The target is a bacterial type II toxin-antitoxin mRNA interferase toxin of the RelE/StbE family.

Target sequence: MKTRVSIAKKAEKSLNKIPKHILIQFDLWVEIIETDGLKSMQKVKGYRDHALKGERKGQRSSSLSKSWRVIYQLNEVTNQLTVEVLEVNHHEYKK

Starting nanobody, numbered sequentially along the chain: QVQLVESGGGVVQPGRSLRLSCAASGSIRRIFEMGWYRQAPGKQRELVASIVRVGGLTNYADSVKGRFTISRDNSKNTMYLQMNSLKPEDTAVYYCYALVVDFDGPFEPEEYDYWGQGTQVTVSS

Folding the sequences together gives this model.
Amino acid sequence: MKTRVSIAKKAEKSLNKIPKHILIQFDLWVEIIETDGLKSMQKVKGYRDHALKGERKGQRSSSLSKSWRVIYQLNEVTNQLTVEVLEVNHHEYKK
Amino acid sequence: QVQLVESGGGVVQPGRSLRLSCAASGSIRRIFEMGWYRQAPGKQRELVASIVRVGGLTNYADSVKGRFTISRDNSKNTMYLQMNSLKPEDTAVYYCYALVVDFDGPFEPEEYDYWGQGTQVTVSS
């Protein structure tokens, strides 16, 4: 079963503000999911992939660096899993 | 290893159009970004347009915005540059460029630049 990654319009609009080294990490993150599947990405310890809670319930987070994260959700339609990227965010941790 | 082969250059009159193609072959799975640079005689090589694989983010030199369009056909591993409303100032050798990123570990990228041999574009009356 092939997993596809889609990028929501809001996230697409923010890509030009993302540092190149983070775009490179994001590109790898997408490639792992589309080539090897979601579970293979989730096994990468550095990504610290986890489900979110509260207002973001139903969404998940993966880390591209200490301060950059991919926020995504899962959609399954007609036996096809789609990973929808909602945001690629900079989280300023203890400035 | 990546090989880049350009085509589509030529001699045209001002106001006309050309479409450049760049076919990529070899270890193309790791191509992060492709683009076009140009170099006129006596000038430095300059970026014309680029496109990033993830999200399809494009970038254009100010001098070509609104006239040139970069696009990518992933099924053919081919990048295109549609050049409309050509001017004598666009006369240059156009080089296809690819940035390949290999990972030695999940967070250890290594970057490699690849260049085509160039194709001449001449815009003259």

All structures and changes in binding described here come from calculation, not experiment.

Round 1 changes the nanobody's Pro109 to Arg and Glu111 to Met, both in CDR3, and predicted binding is weaker. The proline only grazes the target's Ile24 and Gln25, whereas arginine rests on Ile24 and hydrogen bonds to Gln25 and the His21 backbone. Methionine gives up the glutamate's faint contact with the target's Lys20. The added hydrogen bonds do not explain the decline, though losing an acid near that lysine may contribute.

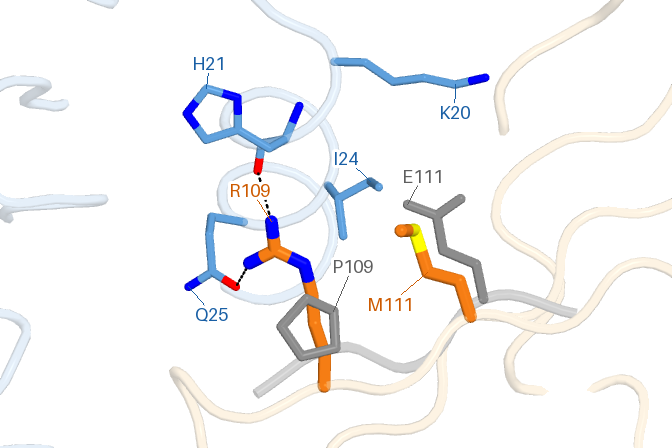
Pro109 to Arg and Glu111 to Met beside target Lys20, His21, Ile24 and Gln25, with old side chains gray, new ones orange and target residues blue. The close-ups each come from a single predicted structure, whose polar contacts are dashed; the text goes by what most predictions agree on, which may be fewer bonds.

Round 2 pairs Arg53 to Glu in CDR2 with Pro109 to Leu. Predicted affinity falls sharply, and no reliable binding pose emerges. Arg53 forms salt bridges with the target's Asp27 and Glu31, so a glutamate there could turn attraction into repulsion, although the leucine's share is unknown.

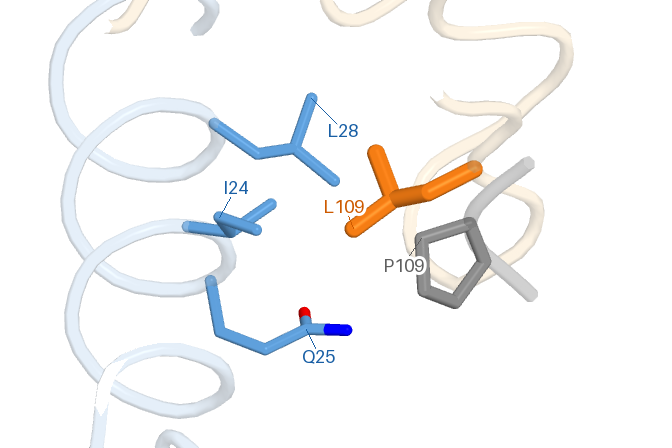
Pro109 to Leu, with target Ile24, Gln25 and Leu28.

In round 3, Leu57 to Met in CDR2 and Leu99 to Arg in CDR3 are strongly disfavored by the calculation, which cannot place the nanobody with confidence. In the starting design, Leu57 lies against the target's Asn16 and Leu99 brushes its Lys20. An arginine so near that lysine might be repelled.

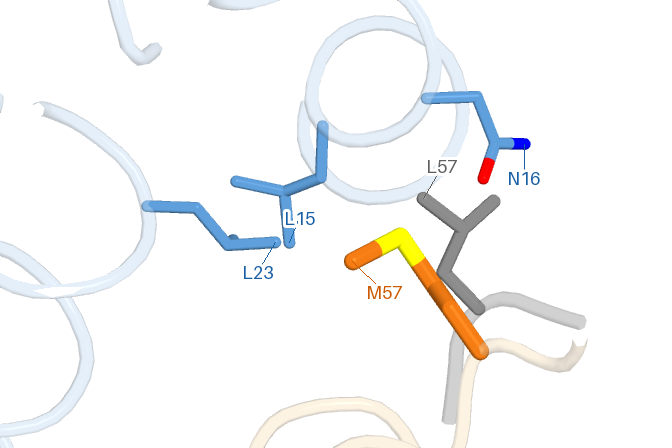
Leu57 to Met, with target Leu15, Asn16 and Leu23.

With Leu57 to Lys and Pro109 to Ser in round 4, predicted binding is much weaker. The lysine keeps the contact with the target's Asn16 and adds a hydrogen bond to its backbone, while the serine stays as peripheral as the proline. These contacts do not account for the loss. One possibility is that a charge sits poorly near the target's hydrophobic Leu15 and Leu23.

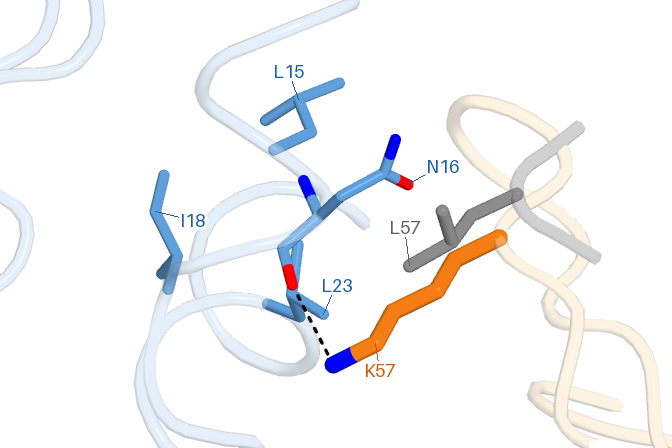
Leu57 to Lys, with target Leu15, Asn16, Ile18 and Leu23.

Round 5 tries Arg53 to Pro and Leu99 to Ile, and predicted affinity falls steeply, leaving no trustworthy pose. Proline cannot make the arginine's salt bridges to the target's Asp27 and Glu31, and it may distort CDR2. The isoleucine's effect cannot be separated out.

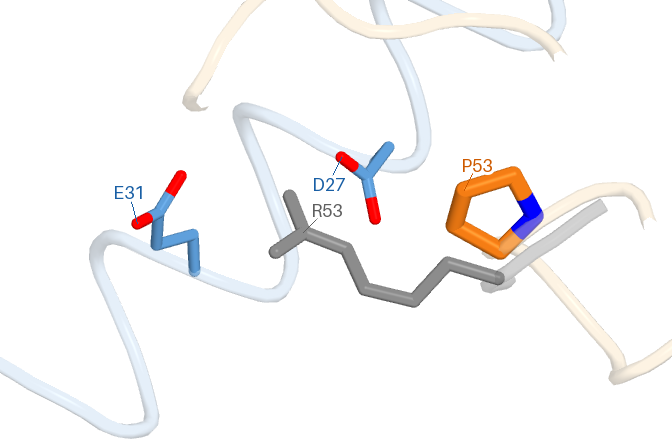
Arg53 to Pro, with target Asp27 and Glu31.

Round 6 combines Gly55 to Val in CDR2 with Pro109 to Tyr, and predicted binding is stronger. Glycine, with no side chain, only skims the target's Ile7 and Leu15. Valine nestles against the helical residues Phe26, Asp27 and Val30, and its backbone hydrogen bonds to Asp27. The tyrosine lies on the target's His21 and Ile24. CDR2 also resettles: Val54 gains a backbone hydrogen bond to Asp27, while Arg53 loses its salt bridge to that residue. Both mutations plausibly help by covering nonpolar surface, and both are carried forward in what is now the best design so far.

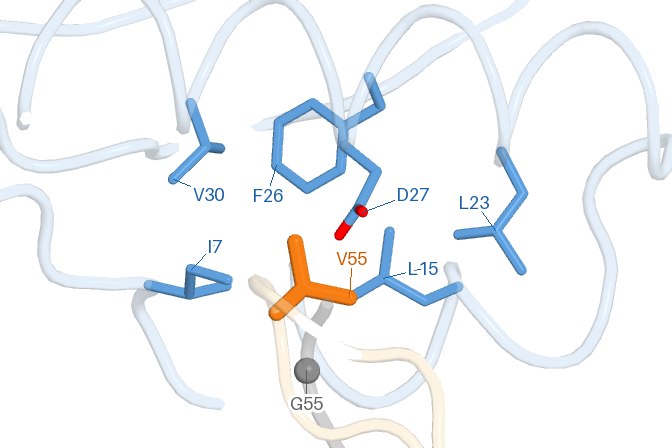
Gly55 to Val, with target Ile7, Leu15, Leu23, Phe26, Asp27 and Val30.

Round 7 returns Val55 to Gly and changes Glu108 to Gln in CDR3. Predicted affinity falls relative to the best design so far. The valine's packing and backbone hydrogen bond disappear, and neighboring Val54 leaves the target's Val30 and Glu31. Position 108 hardly reaches the target's Gln25 in either form, so the missing valine is the likelier cause.

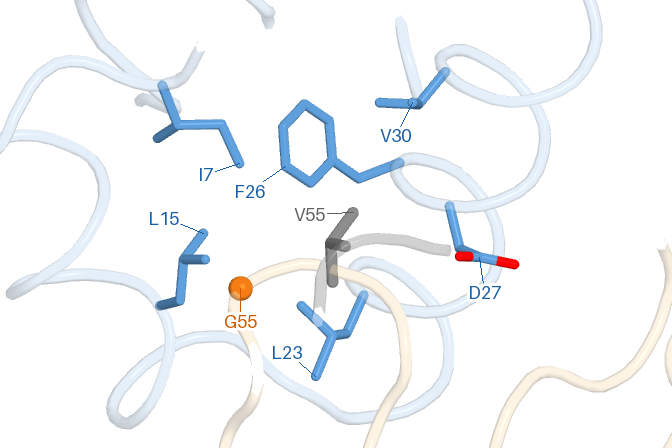
Val55 to Gly, with target Ile7, Leu15, Leu23, Phe26, Asp27 and Val30.

The CDR3 mutations of round 8, Phe107 to Thr and Glu111 to Asp, are disfavored by the calculation. In the best design so far, the Phe107 ring fits among the target's Gln25, Tyr47, Ser63, Leu64 and Ser65, and Glu111 forms a salt bridge with its Lys20. Threonine makes only glancing contact, and aspartate has no stable partner. Both replacements seem too short, even though the nanobody's Glu33 takes over the bridge to Lys20.

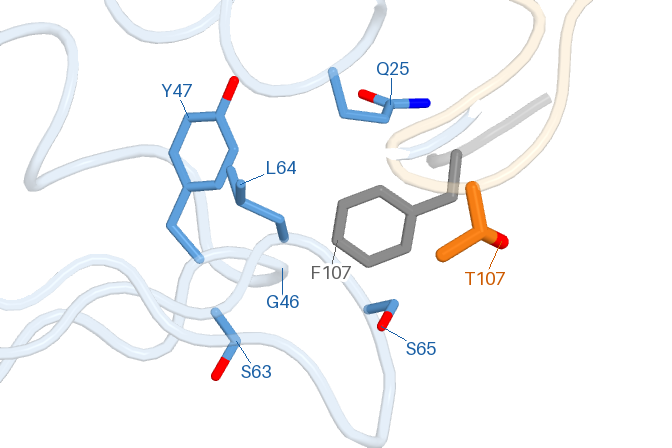
Phe107 to Thr, with target Gln25, Gly46, Tyr47, Ser63, Leu64 and Ser65.

Round 9 brings Phe103 to Tyr and Tyr109 to Lys, both in CDR3, and predicted binding is far weaker. Phe103 covers the target's Ile24 and Leu28, but its replacement holds only Leu28. Lys109 keeps Ile24 and loses His21, and Glu111 no longer pairs with the target's Lys20. Thinner cover over this largely nonpolar patch, along with a positive charge near Lys20, may explain the result.

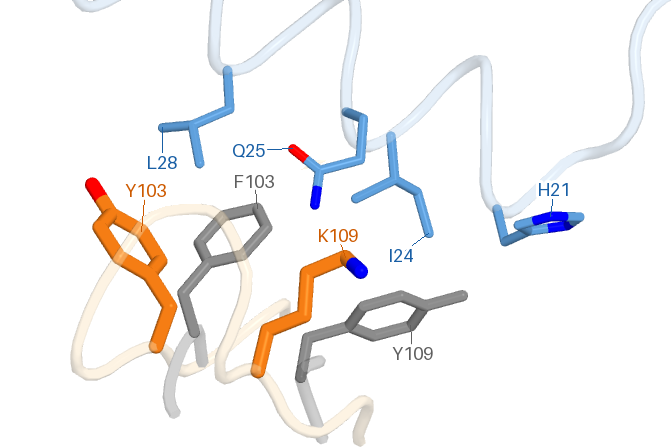
Tyr109 to Lys and Phe103 to Tyr, with target His21, Ile24, Gln25 and Leu28.

For Arg53 to Gln and Val54 to Leu in round 10, predicted affinity falls. The neutral glutamine loses the salt bridge to the target's Glu31 and finds no lasting contact instead. The leucine reaches the target's Phe26 while staying on Asp27 and Val30, but the backbone hydrogen bonds from positions 54 and 55 to Asp27 both vanish. The longer side chain may push CDR2 out of its close fit on the helix.

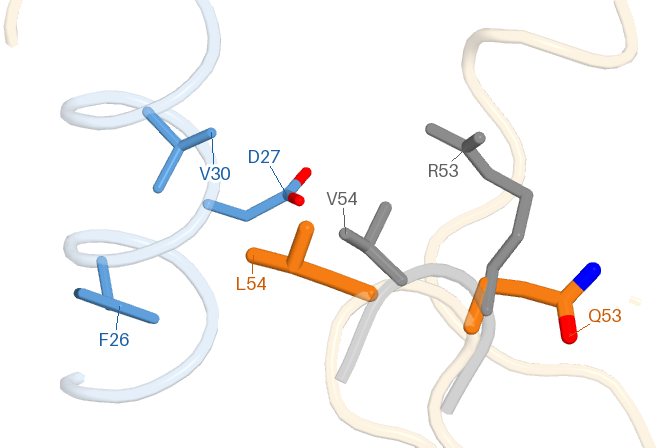
Val54 to Leu and Arg53 to Gln, with the old binder laid onto the new pose beside target Phe26, Asp27 and Val30.

Round 11 changes Phe103 to Leu and Phe107 to Tyr, giving weaker predicted binding. Leucine merely brushes the target's Ile24 and Leu28, where the ring sat firmly. Tyr107 retains only Ser65 of the phenylalanine's target partners. This suggests that hydrophobicity alone may not suffice at 103, and that the site around 107 may not accommodate a hydroxyl.

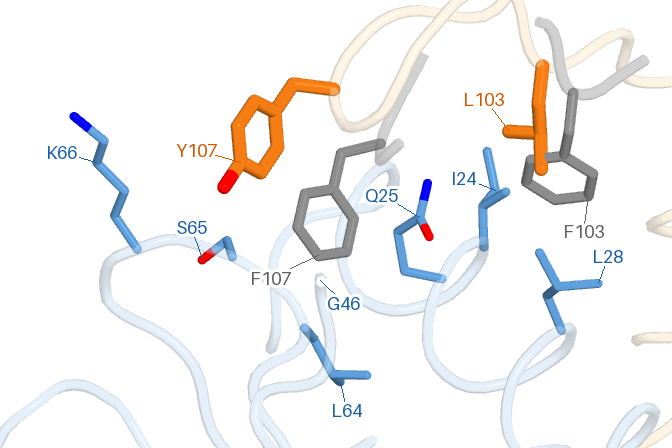
Phe107 to Tyr and Phe103 to Leu, with target Ile24, Gln25, Leu28, Gly46, Leu64 and Ser65.

In round 12, Leu57 to Pro and Phe107 to Arg are heavily disfavored by the calculation. Leu57 sits on the target's Leu15 and Leu23 in the best design so far, and proline exchanges these for Asn16. Arginine abandons the ring's partners, contacting the target's Gly46 and hydrogen bonding to its backbone. Val54 also loses its hydrogen bond to Asp27. The new polar contact appears a poor trade for hydrophobic packing in both loops.

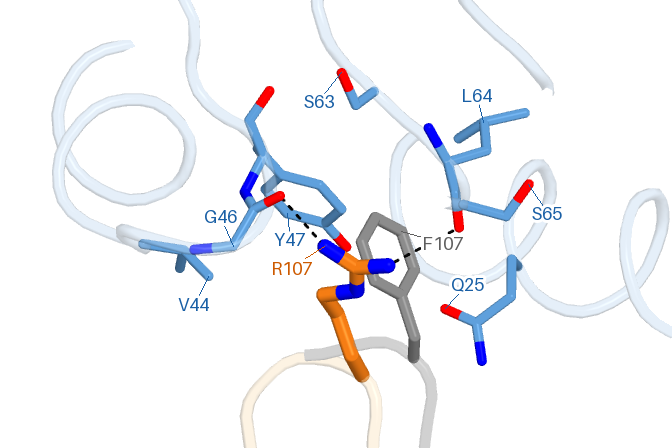
Phe107 to Arg, with the old binder laid onto the new pose beside target Gln25, Gly46, Tyr47, Ser63, Leu64 and Ser65.

Round 13 makes Arg53 to Ser and Tyr109 to Pro. Predicted binding is much weaker, and the complex cannot be modelled with confidence. The pair removes the salt bridge to the target's Glu31 and the ring lying on its His21 and Ile24. This round alone cannot say which loss matters more.

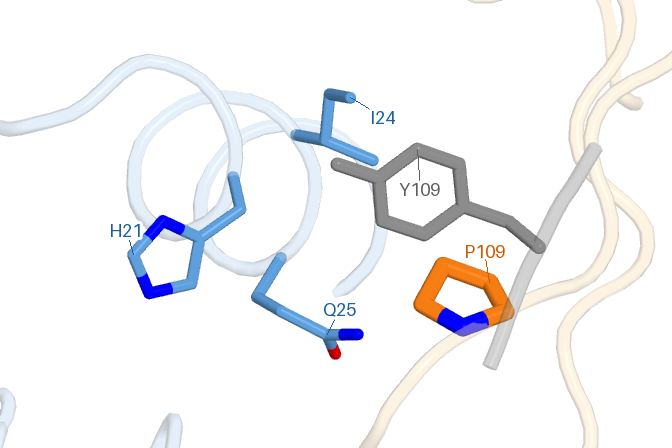
Tyr109 to Pro, with target His21, Ile24 and Gln25.

Round 14 introduces Val55 to Tyr and Phe103 to Tyr, and predicted affinity falls. Tyr55 leaves the valine's site at the target's Phe26, Asp27 and Val30 for Ile7 and Glu12, hydrogen bonding to the latter. Tyr103 keeps its packing and adds hydrogen bonds to the target's Asp27 and Ile24 backbone. However, the CDR2 backbone loses its own bonds to Asp27, so the ring at 55 may be too bulky for the close fit that valine allows.

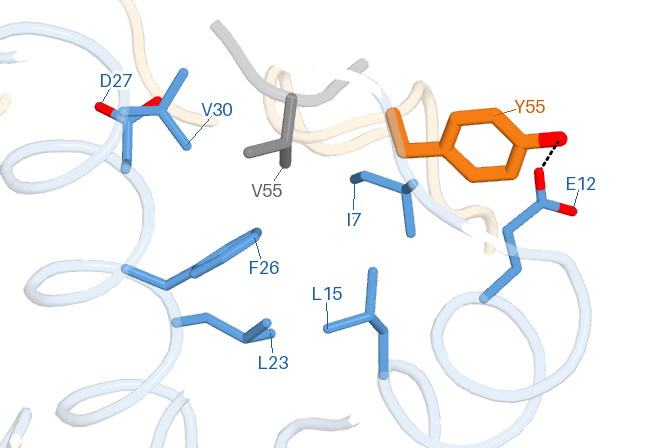
Val55 to Tyr, with target Ile7, Glu12, Leu15, Leu23, Phe26, Asp27 and Val30.

Leu57 to Gly and Phe103 to Tyr, in round 15, make predicted binding far weaker. Glycine leaves the target's Leu15 and Leu23 and only skims Asn16, while Val54 loses its hydrogen bond to Asp27. Tyr103 makes the same contacts as in round 14. Its hydrogen bonds again fail to offset the losses, which probably stem in part from the missing hydrophobic side chain at 57.

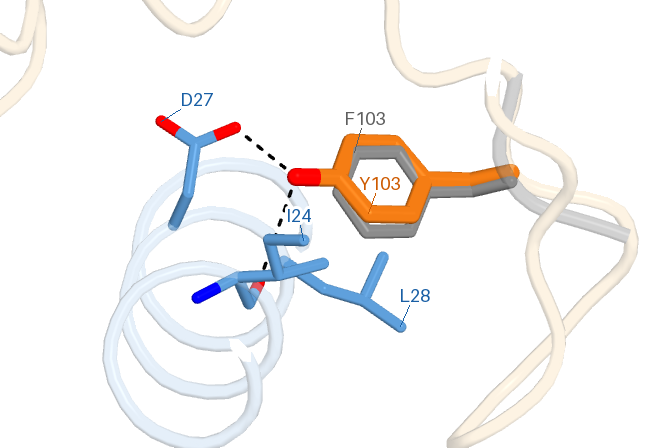
Phe103 to Tyr, with the old binder laid onto the new pose beside target Ile24, Asp27 and Leu28.

Round 16 combines Tyr109 to Asn with Glu111 to Asp, and the calculation strongly disfavors the pair. Asparagine trades the ring's packing on the target's His21 and Ile24 for a hydrogen bond to Gln25. Aspartate again fails to bridge to the target's Lys20, which pairs with the nanobody's Glu33 instead. These shorter side chains seem to leave this end of the helix poorly covered.

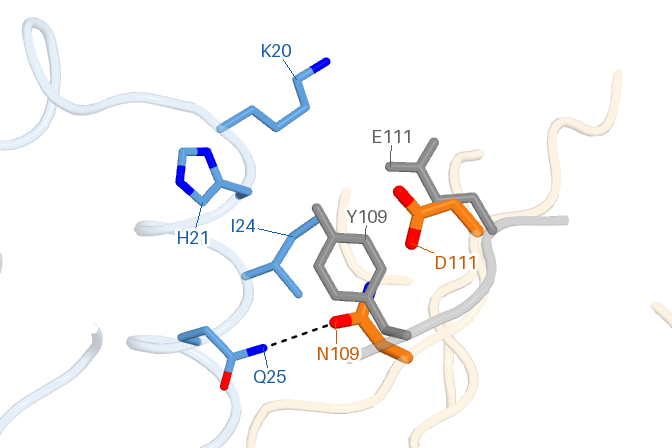
Tyr109 to Asn and Glu111 to Asp, with target Lys20, His21, Ile24 and Gln25.

In round 17, Phe32 to Tyr in CDR1 accompanies Leu57 to Ile, and predicted affinity falls sharply. Position 32 still sits on the target's Leu23, Ile24 and Asp27, and position 57 on Leu15 and Leu23. Elsewhere, Val55 slips off the target's Val30 and Phe107 off Gln25. Such modest shifts do not explain so large a drop. A buried hydroxyl or the altered branching could be responsible.

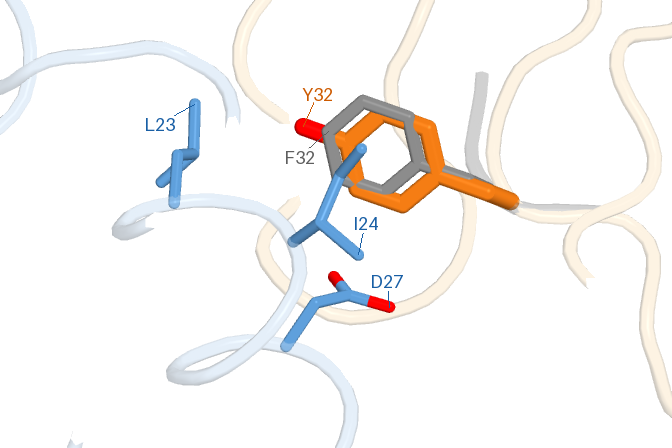
Phe32 to Tyr, with target Leu23, Ile24 and Asp27.

Round 18 joins Arg53 to Ser with Leu57 to Phe, and predicted binding is stronger. Serine gives up the salt bridge to the target's Glu31, but tucks against Leu23 and hydrogen bonds to Asp27. Phenylalanine keeps the leucine's contacts with the target's Leu15 and Leu23 and extends to Glu12 and Asn16. Phe32 gains contact with the target's Lys20, although Val55 loses its hydrogen bond to Asp27. The small serine and broad ring may together let CDR2 lie closer to the target. Ser53 also appears in the disfavored pair of round 13, so its value may depend on its company. Both mutations are kept.

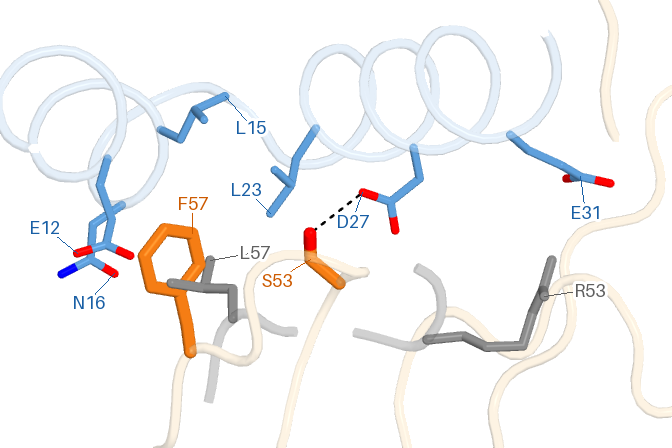
Leu57 to Phe and Arg53 to Ser, with target Glu12, Leu15, Asn16, Leu23, Asp27 and Glu31.

The round 18 design is the best overall, carrying Arg53 to Ser, Gly55 to Val, Leu57 to Phe and Pro109 to Tyr. Its predicted binding is much stronger than the starting nanobody's, and its interface is modelled with confidence.

Final sequence: QVQLVESGGGVVQPGRSLRLSCAASGSIRRIFEMGWYRQAPGKQRELVASIVSVVGFTNYADSVKGRFTISRDNSKNTMYLQMNSLKPEDTAVYYCYALVVDFDGPFEYEEYDYWGQGTQVTVSS

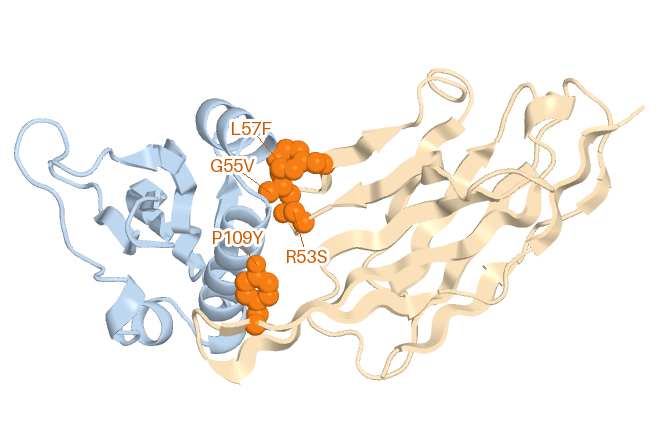
The whole final complex, with the target pale blue, the binder pale orange and side chains that differ from the start as orange spheres.

Against this target, the predictions favor broad nonpolar cover of the helical face from Lys20 to Glu31. The binder's Phe32, Val101, Phe103 and Tyr109 gather around the target's Ile24, with Phe32 also on Leu23 and Phe103 on Leu28. On one flank, Phe57 spans the target's Glu12, Leu15, Asn16 and Leu23. On the other, Pro106 meets the target's Val44, and Phe107 meets Gly46, Tyr47 and Leu64. Between the rings, compact CDR2 residues are favored: valines at 54 and 55 against the target's Val30 and Phe26, and serine at 53 when Phe57 is present. The polar anchors are hydrogen bonds from Ser53 and the Val54 backbone to the target's Asp27, and salt bridges from Arg29 and Arg30 to its Glu31 and from Glu111 to its Lys20.

Because every mutation comes paired with another, the cautions are inferences. The predictions disfavor designs with tyrosine in place of phenylalanine at 32, 103 or 107, bulkier residues at 54 or 55, glycine at 55 or 57, proline at 53 or 57, an acid at 53, or aspartate at 111. They also disfavor those with a positive charge at 57, 99, 107 or 109. Above all, they favor keeping close hydrophobic packing over trading it for a new hydrogen bond.